Biochemist: The target is a bacterial restriction endonuclease, a DNA-cutting enzyme. Its sequence is: MPSEINQFGWVILDVPEGAERLAIQIRQERDKMYGNIYAERETDERWVGDLGEIVFKSFLKDRKVPKTQFEWIQEDAAGRADFIMMDSSKLDVKTVKRKVPVRSDYTAQITAQHIEEDVEHYFFMSYQNNEKKMTLIGGISKAEFKKHAIYYGEGAQVHNNYTIRAGHEIYNINVTKLIPPDRWLEQFTK

The starting design, a 66-residue minibinder, is: PETVFEWFKKDGEEYYEAGNFEELVEELQKRFPDSPVTKFLAEFYEDNKDDKGGRDNFRFQISPLI

Predicted starting complex, target first:
């Protein structure tokens, strides 16, 4: 299996050309079945999230997790988890598109709009569209995320060129606070 | 009503493991003729079926759905 693990324990996978095409069709399928429930803009490339989910599923298969021990949730509804894990906990997979590789000084974020959703864990991924590389950064329980995350409300300056507008409030955590993919996965082994 | 995703979970694995890809696509077209996923996979299958390594390419393409 062609994958790479860097010094931080991040798993770097090559995304096959057809995987993006499939993710686009999955997004269209979900929109047809369930509607565009968040009323998101056309230019938001919402299929990047769908790509993250199928890549995460492939990661579980590559690690020999039996398909009977997890569930991929295809229904697209507000507050619905992306996966049910082996211990019955609910997981959201968060995928962000970047032009450059994710670095150790980067952050992962959850919008304040979504922090109250009924999930126990987050798993974060970074997609370099130009390079067709997905970096699996790692996971964290929602409880631990809330313990370490920094909240930025309306008008807060995240950095010199980034000030939060109303309705775009976020919780940020440094990516090095995440548990790397293979160590993170161990918590679900029975 | 059954979705294309639910079909893959319940029935798709048998076709996948057996390598019965033409039959898999035919069943999807029968059950889910208006599905974007069905239309894409049918097109991908036709584009690859006669190429060297084309069966392996199709198998790899559908593996995330299994």
């Amino acid at each position: 299996m062609p994958s790479e693990i860097n010094q931080f324990g991040w798993v770097i996978l090559d995304v096959p050309e057809g995987a993006e095409r499939l993710a686009i069709q999955i997004r269209q399928e979900r929109d047809k079945m369930y509607g565009n429930i968040y009323a998101e803009r056309e230019t938001d490339e919402r299929w990047v999230g769908d790509l993250g989910e199928i890549v995460f599923k492939s990661f579980l298969k590559d690690r020999k997790v039996p398909k009977t021990q997890f569930e991929w949730i295809q229904e697209d509804a507000a507050g619905r988890a992306d996966f049910i894990m082996m211990d019955s906990s609910k997981l959201d997979v968060k995928t962000v598109k970047r032009k450059v590789p994710v670095r150790s000084d980067y952050t992962a974020q959850i919008t304040a709009q979504h922090i109250e959703e009924d999930v126990e864990h987050y798993f974060f991924m970074s997609y370099q569209n130009n390079e067709k590389k997905m970096t699996l950064i790692g996971g964290i329980s929602k409880a631990e995320f809330k313990k370490h995350a920094i909240y930025y409300g309306e008008g807060a300056q995240v950095h010199n060129n980034y000030t939060i507008r109303a309705g775009h409030e976020i919780y940020n955590i440094n990516v090095t606070k995440l548990i790397p993919p293979d160590r993170w996965l161990e918590q679900f082994t029975k | 009503p059954e979705t294309v995703f639910e079909w893959f979970k319940k029935d798709g694995e048998e076709y996948y493991e057996a390598g019965n890809f033409e039959e898999l696509v035919e069943e999807l077209q029968k059950r889910f003729p208006d599905s974007p996923v069905t239309k894409f996979l049918a097109e991908f299958y036709e584009d690859n079926k006669d190429d060297k390594g084309g069966r392996d390419n199709f198998r790899f393409q559908i593996s995330p759905l299994i």

What is the site like?

Structural biologist: It is mostly helical, with flanking loops, and mixes hydrophobic and charged side chains. All structures and outcomes here are computed and would need experiments to confirm them.

Biochemist: What happens with E13Y and P36Y? The binder's Glu13 forms a salt bridge with target Lys67, and its Pro36 rests against target Gln28 and Glu29.

Structural biologist: This mutant scores below the start, which remains the incumbent. Tyr13 touches Lys67 without the charge pairing. Tyr36 reaches target Lys32 and makes a backbone hydrogen bond to Glu29, while the binder's Val37 loses its own. Either change could be responsible.

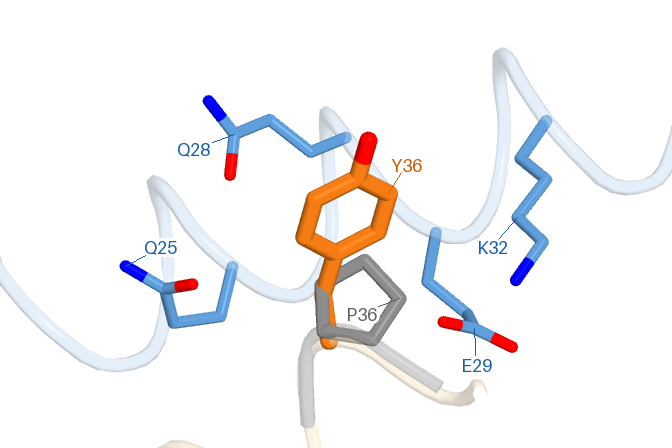
P36Y near target Gln25, Gln28, Glu29 and Lys32, with the old side chain gray, the new one orange and target residues blue. In every panel, a dashed line is a polar contact in that particular model; only those that persist from model to model count as bonds in the text.

Biochemist: Suppose that same Glu13 changes through E13Q, together with F44W, where the binder's Phe44 only grazes target Arg21.

Structural biologist: Predicted affinity increases, and both changes carry forward. Gln13 hydrogen-bonds to target Lys67, and Trp44 lies against target Gly18 and Arg21. The larger ring plausibly covers more surface, though the gain belongs to the pair.

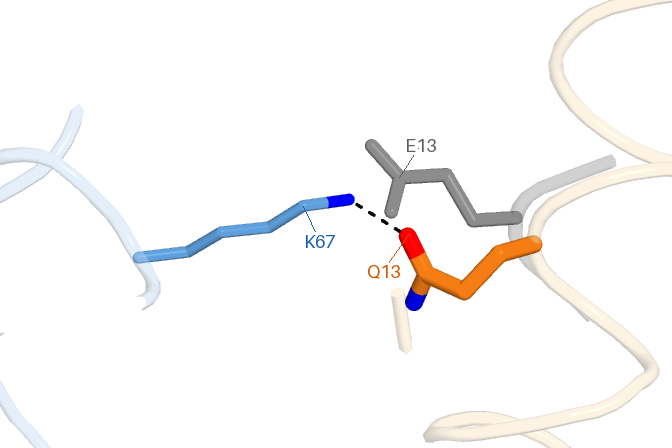
E13Q beside target Lys67.

Biochemist: And G53K with P64V? The binder's Gly53 has no lasting contact. Its Pro64 touches target Leu22 and Ile54, with a backbone hydrogen bond to target Lys57.

Structural biologist: The modelled interaction gets stronger, making this the incumbent. Val64 keeps that bond and meets target Ile54 and Trp72, while Lys53 only brushes target Glu17. Nearby contacts rearrange, and the binder's Glu43 gains a salt bridge to target Arg21. Glycine and proline both tend to destabilize helices, so replacing them may steady this one.

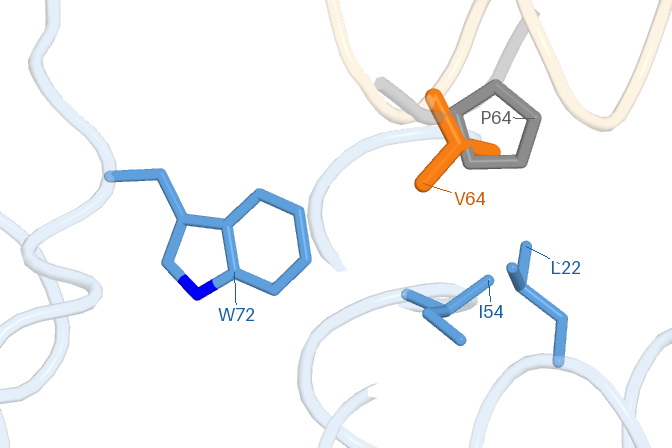
P64V with target Leu22, Ile54 and Trp72.

Biochemist: What about F60W and Q61F in that helix? Phe60 touches the target's Met1, Pro16, Ile54 and Ser58, and Gln61 touches its Leu22.

Structural biologist: The mutant is predicted to bind more tightly and becomes the incumbent. Trp60 keeps those neighbors, adds target Ala19 and hydrogen-bonds to Ser58. Phe61 covers target Gly18 and Leu22. Together they probably fill this largely nonpolar patch better, with tryptophan's ring NH suiting the serine.

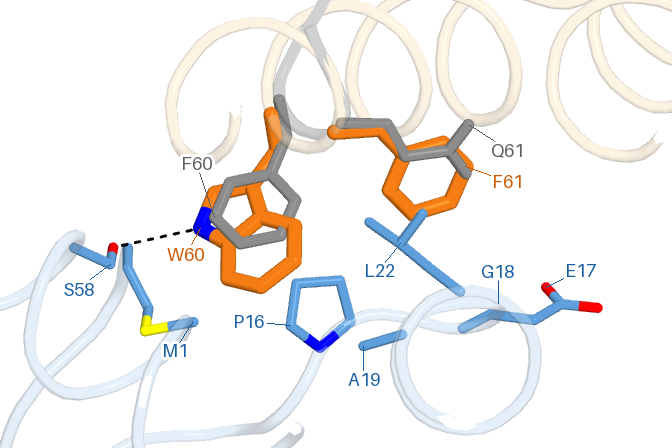
F60W and Q61F among target Met1, Pro16, Glu17, Gly18, Ala19, Leu22 and Ser58.

Biochemist: How do K9S and Y16H fare? The binder's Lys9 hydrogen-bonds to target Gln74 and the Trp72 backbone, and through its own backbone to target Lys67. Its Tyr16 leans on target Lys61.

Structural biologist: Predicted affinity is about the same, so the incumbent stays. Ser9 retains only the backbone bond, and His16 makes no persistent contact. The lost interactions seem to contribute little.

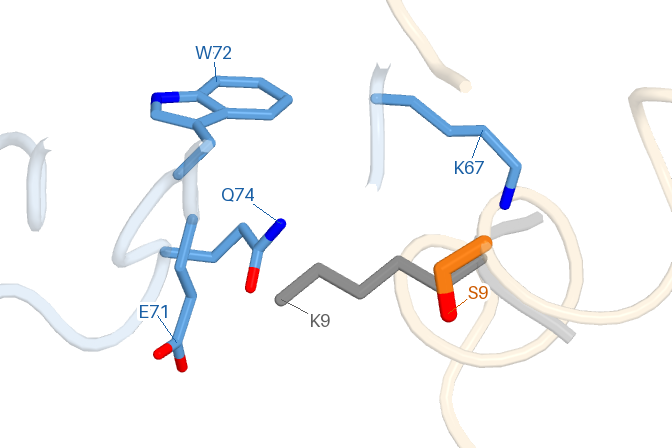
K9S near target Lys67, Glu71, Trp72 and Gln74.

Biochemist: Take E43Q and L65V. The binder's Glu43 pairs with target Arg21, and its Leu65 skims target Leu22, Ile26, Lys57 and Trp72.

Structural biologist: The mutant scores level with the incumbent and is set aside. Gln43 loses the salt bridge, and Val65 skims the same residues. Water competes for surface charges, which may explain why the bridge looks dispensable.

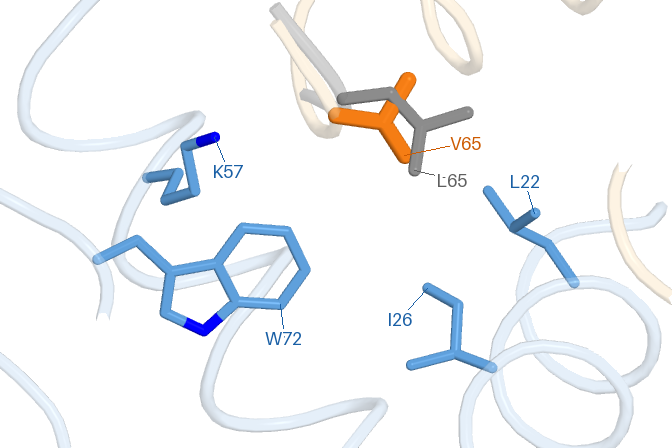
L65V with target Leu22, Ile26, Lys57 and Trp72.

Biochemist: And V64Y with L65K? The binder's Val64 now sits against target Ile54 and Ser58 and bonds to Lys57 through its backbone, while Leu65 has those light contacts.

Structural biologist: It scores far below the incumbent. The mutant cannot be placed reliably on the target, so its contacts are unknown. Tyrosine may be too bulky for valine's space, or lysine's charge may be unwelcome beside hydrophobic residues and target Lys57.

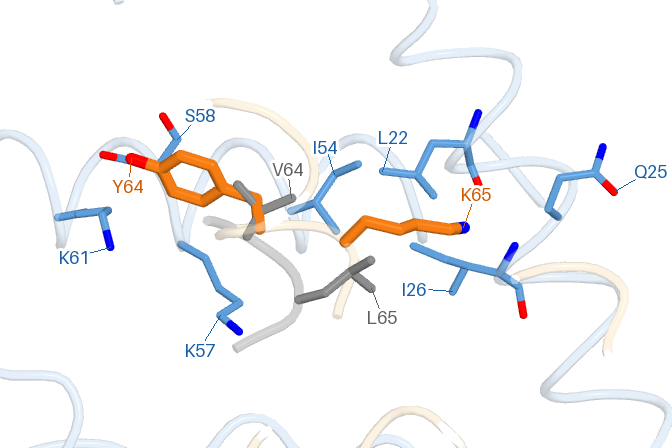
V64Y and L65K, overlaid on the incumbent's pose, with target Leu22, Gln25, Ile26, Ile54, Lys57, Ser58 and Lys61.

Biochemist: What do P36N and I66A do? The binder's Pro36 touches target Gln25, Gln28 and Glu29, and its Ile66 backbone hydrogen-bonds to target Lys57.

Structural biologist: Predicted affinity is much lower, and the binding geometry is too uncertain to read. Alanine could make the same backbone bond, so I suspect the proline, which may shape the start of its helix. That fits the earlier Tyr36 mutant, but neither isolates it.

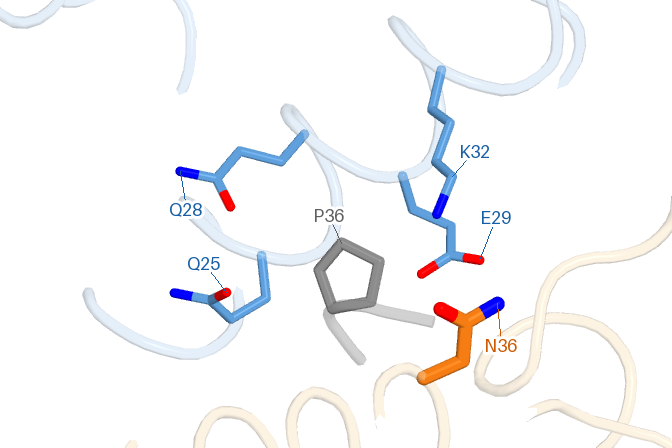
P36N, overlaid on the incumbent's pose, with target Gln25, Gln28, Glu29 and Lys32.

Biochemist: Consider S35E and F61L. The binder's Ser35 hydrogen-bonds to target Glu29, and its Phe61 covers target Gly18 and Leu22.

Structural biologist: The modelled interaction gets far weaker, so the incumbent holds. The binder adopts a different pose, where neither new residue keeps a contact. Glu35 would put a negative charge beside Glu29, a plausible cause, though Leu61 may contribute.

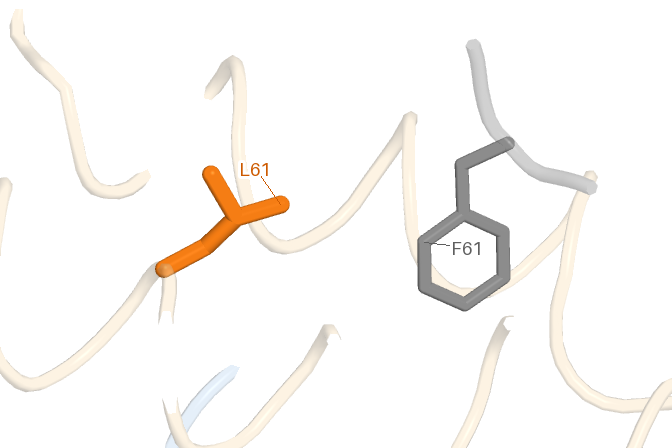
F61L, with the incumbent overlaid on the mutant's pose and no target residue near enough to draw.

Biochemist: How about Q13N and V37K? The binder's Gln13 touches target Lys67. Its Val37 nestles against target Gln25, Ile26 and Glu29, with a backbone hydrogen bond to Glu29.

Structural biologist: Predicted affinity decreases sharply, and neither change is kept. The pose shifts, Asn13 loses contact, and Lys37 only grazes target Gln74. The binder's Thr3, Val4 and Phe5 lose contacts with the same target helix. A long, charged side chain probably cannot fit where valine does, although Asn13 is not ruled out.

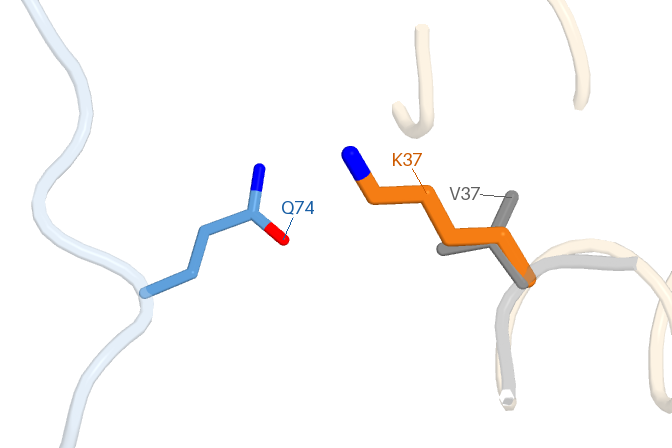
V37K near target Gln74, with the incumbent overlaid on the mutant's pose.

Biochemist: And K9E with Q13M? Both binder residues contact target Lys67, and Lys9 also bonds to target Trp72 and Gln74.

Structural biologist: There is no real change in predicted affinity, and the incumbent remains. Glu9 keeps just the backbone bond to Lys67, and Met13 rests against that lysine. With even a charge reversal tolerated, this edge seems undemanding.

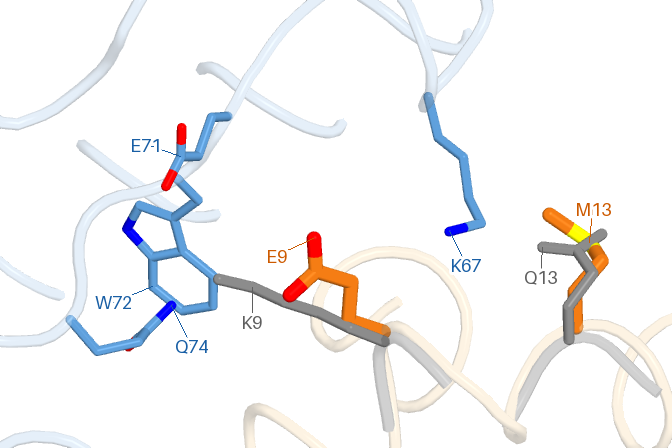
K9E and Q13M with target Lys67, Glu71, Trp72 and Gln74.

Biochemist: What follows from W44V and W60Q? The binder's Trp44 lies over target Glu17 and Gly18. Its Trp60 spans target Met1, Pro16, Ala19, Ile54 and Ser58, hydrogen-bonding to the serine.

Structural biologist: This mutant is predicted to bind far more weakly and is dropped. Val44 loses contact, Gln60 merely brushes target Lys61, and the binder's Asn57 loses its bond to the Glu17 backbone. Smaller side chains likely leave the patch uncovered, but I cannot divide the loss between them.

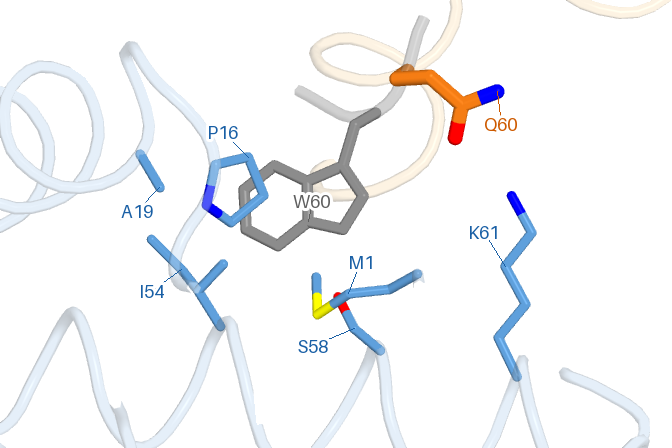
W60Q with target Met1, Pro16, Ala19, Ile54, Ser58 and Lys61.

Biochemist: Take F40I and N57S. The binder's Phe40 touches target Arg21, Leu22 and Gln25, and its Asn57 hydrogen-bonds to the backbone of target Glu17.

Structural biologist: The modelled interaction is essentially unchanged, leaving the incumbent in place. Ile40 keeps Arg21 and Gln25 but misses Leu22, and Ser57 preserves the hydrogen bond. Each apparently does enough of the old job.

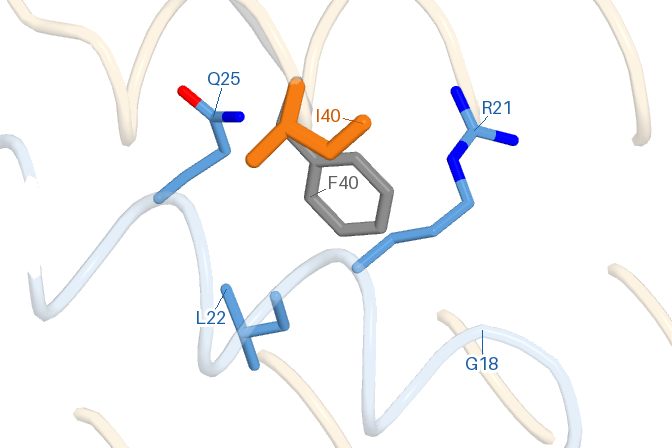
F40I with target Gly18, Arg21, Leu22 and Gln25.

Biochemist: What about W44Y and F61M? The binder's Trp44 meets target Glu17 and Gly18, and its Phe61 meets target Gly18 and Leu22.

Structural biologist: They score about even with the incumbent, which stays. Tyr44 hydrogen-bonds to Glu17 and touches target Arg21, while Met61 covers the same residues as phenylalanine. Another aromatic at 44 and a flexible hydrophobic chain at 61 seem adequate.

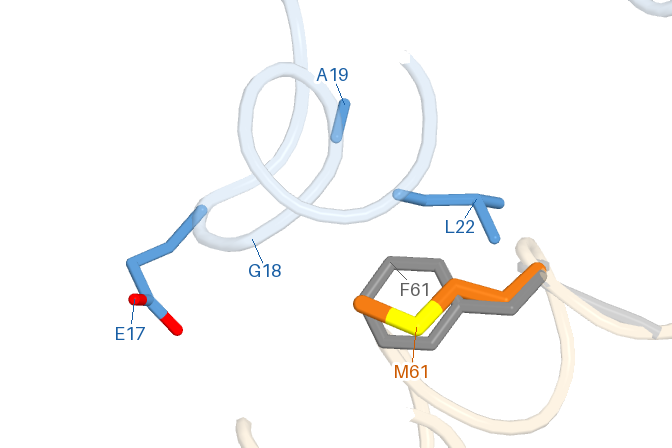
F61M with target Glu17, Gly18, Ala19 and Leu22.

Biochemist: And Y16T with F40W? The binder's Tyr16 touches target Lys61, and its Phe40 touches target Arg21, Leu22 and Gln25.

Structural biologist: Predicted affinity hardly moves, so neither is adopted. Thr16 loses contact, and Trp40 adds target Gly18. The binder's Glu43 salt bridge and Ile66 backbone bond disappear. Position 40 appears to have room for bulk without clearly profiting from it.

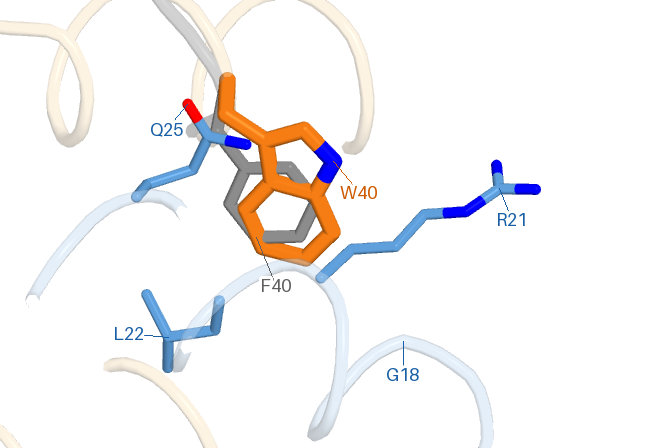
F40W with target Gly18, Arg21, Leu22 and Gln25.

Biochemist: How do K9L and E43Y fare? The binder's Lys9 bonds to target Lys67, Trp72 and Gln74, and its Glu43 pairs with target Arg21.

Structural biologist: The mutant scores much like the incumbent and does not replace it. Leu9 keeps the backbone bond to Lys67, and Tyr43 finds no stable partner. Again, neither original charge seems necessary.

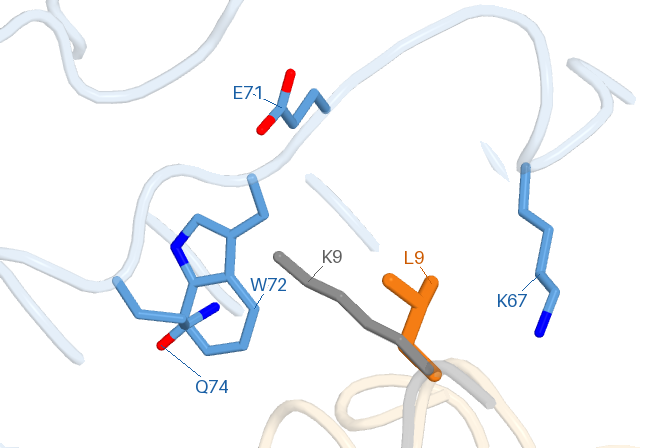
K9L near target Lys67, Glu71, Trp72 and Gln74.

Biochemist: Which design comes out best overall?

Structural biologist: The one carrying E13Q, F44W, G53K, P64V, F60W and Q61F. It scores far above the start, with a confidently predicted interface. Its sequence is: PETVFEWFKKDGQEYYEAGNFEELVEELQKRFPDSPVTKFLAEWYEDNKDDKKGRDNFRWFISVLI

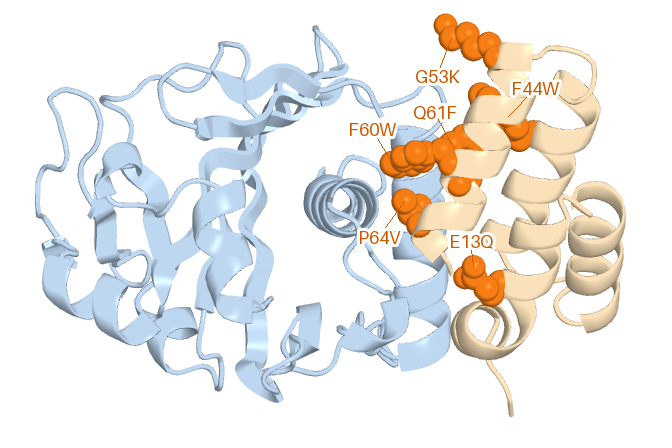
The final complex, with the target pale blue, the binder pale orange and side chains that differ from the start as orange spheres.

Biochemist: So what does this target want from a binder?

Structural biologist: Changes always come in pairs here, so single positions are inferences. The predictions favor broad coverage of the target's Pro16 to Leu22 stretch and Ile54. On the binder, that means tryptophan at 60, tryptophan or tyrosine at 44, phenylalanine or methionine at 61, and a compact valine at 64.

They also favor keeping the binder's Ser35, Pro36 and Val37 around target Glu29. Binder Phe5 lies along that same helix, but is never varied. Position 40 accepts hydrophobic side chains of several sizes, and 9, 16 and 43 are permissive.

They disfavor the mutants that put an acid at 35, lysine at 37 or 65, or a bulky ring at 64, as well as those that replace Pro36 or shrink both tryptophans at 44 and 60. Close nonpolar fit appears to matter more than surface salt bridges.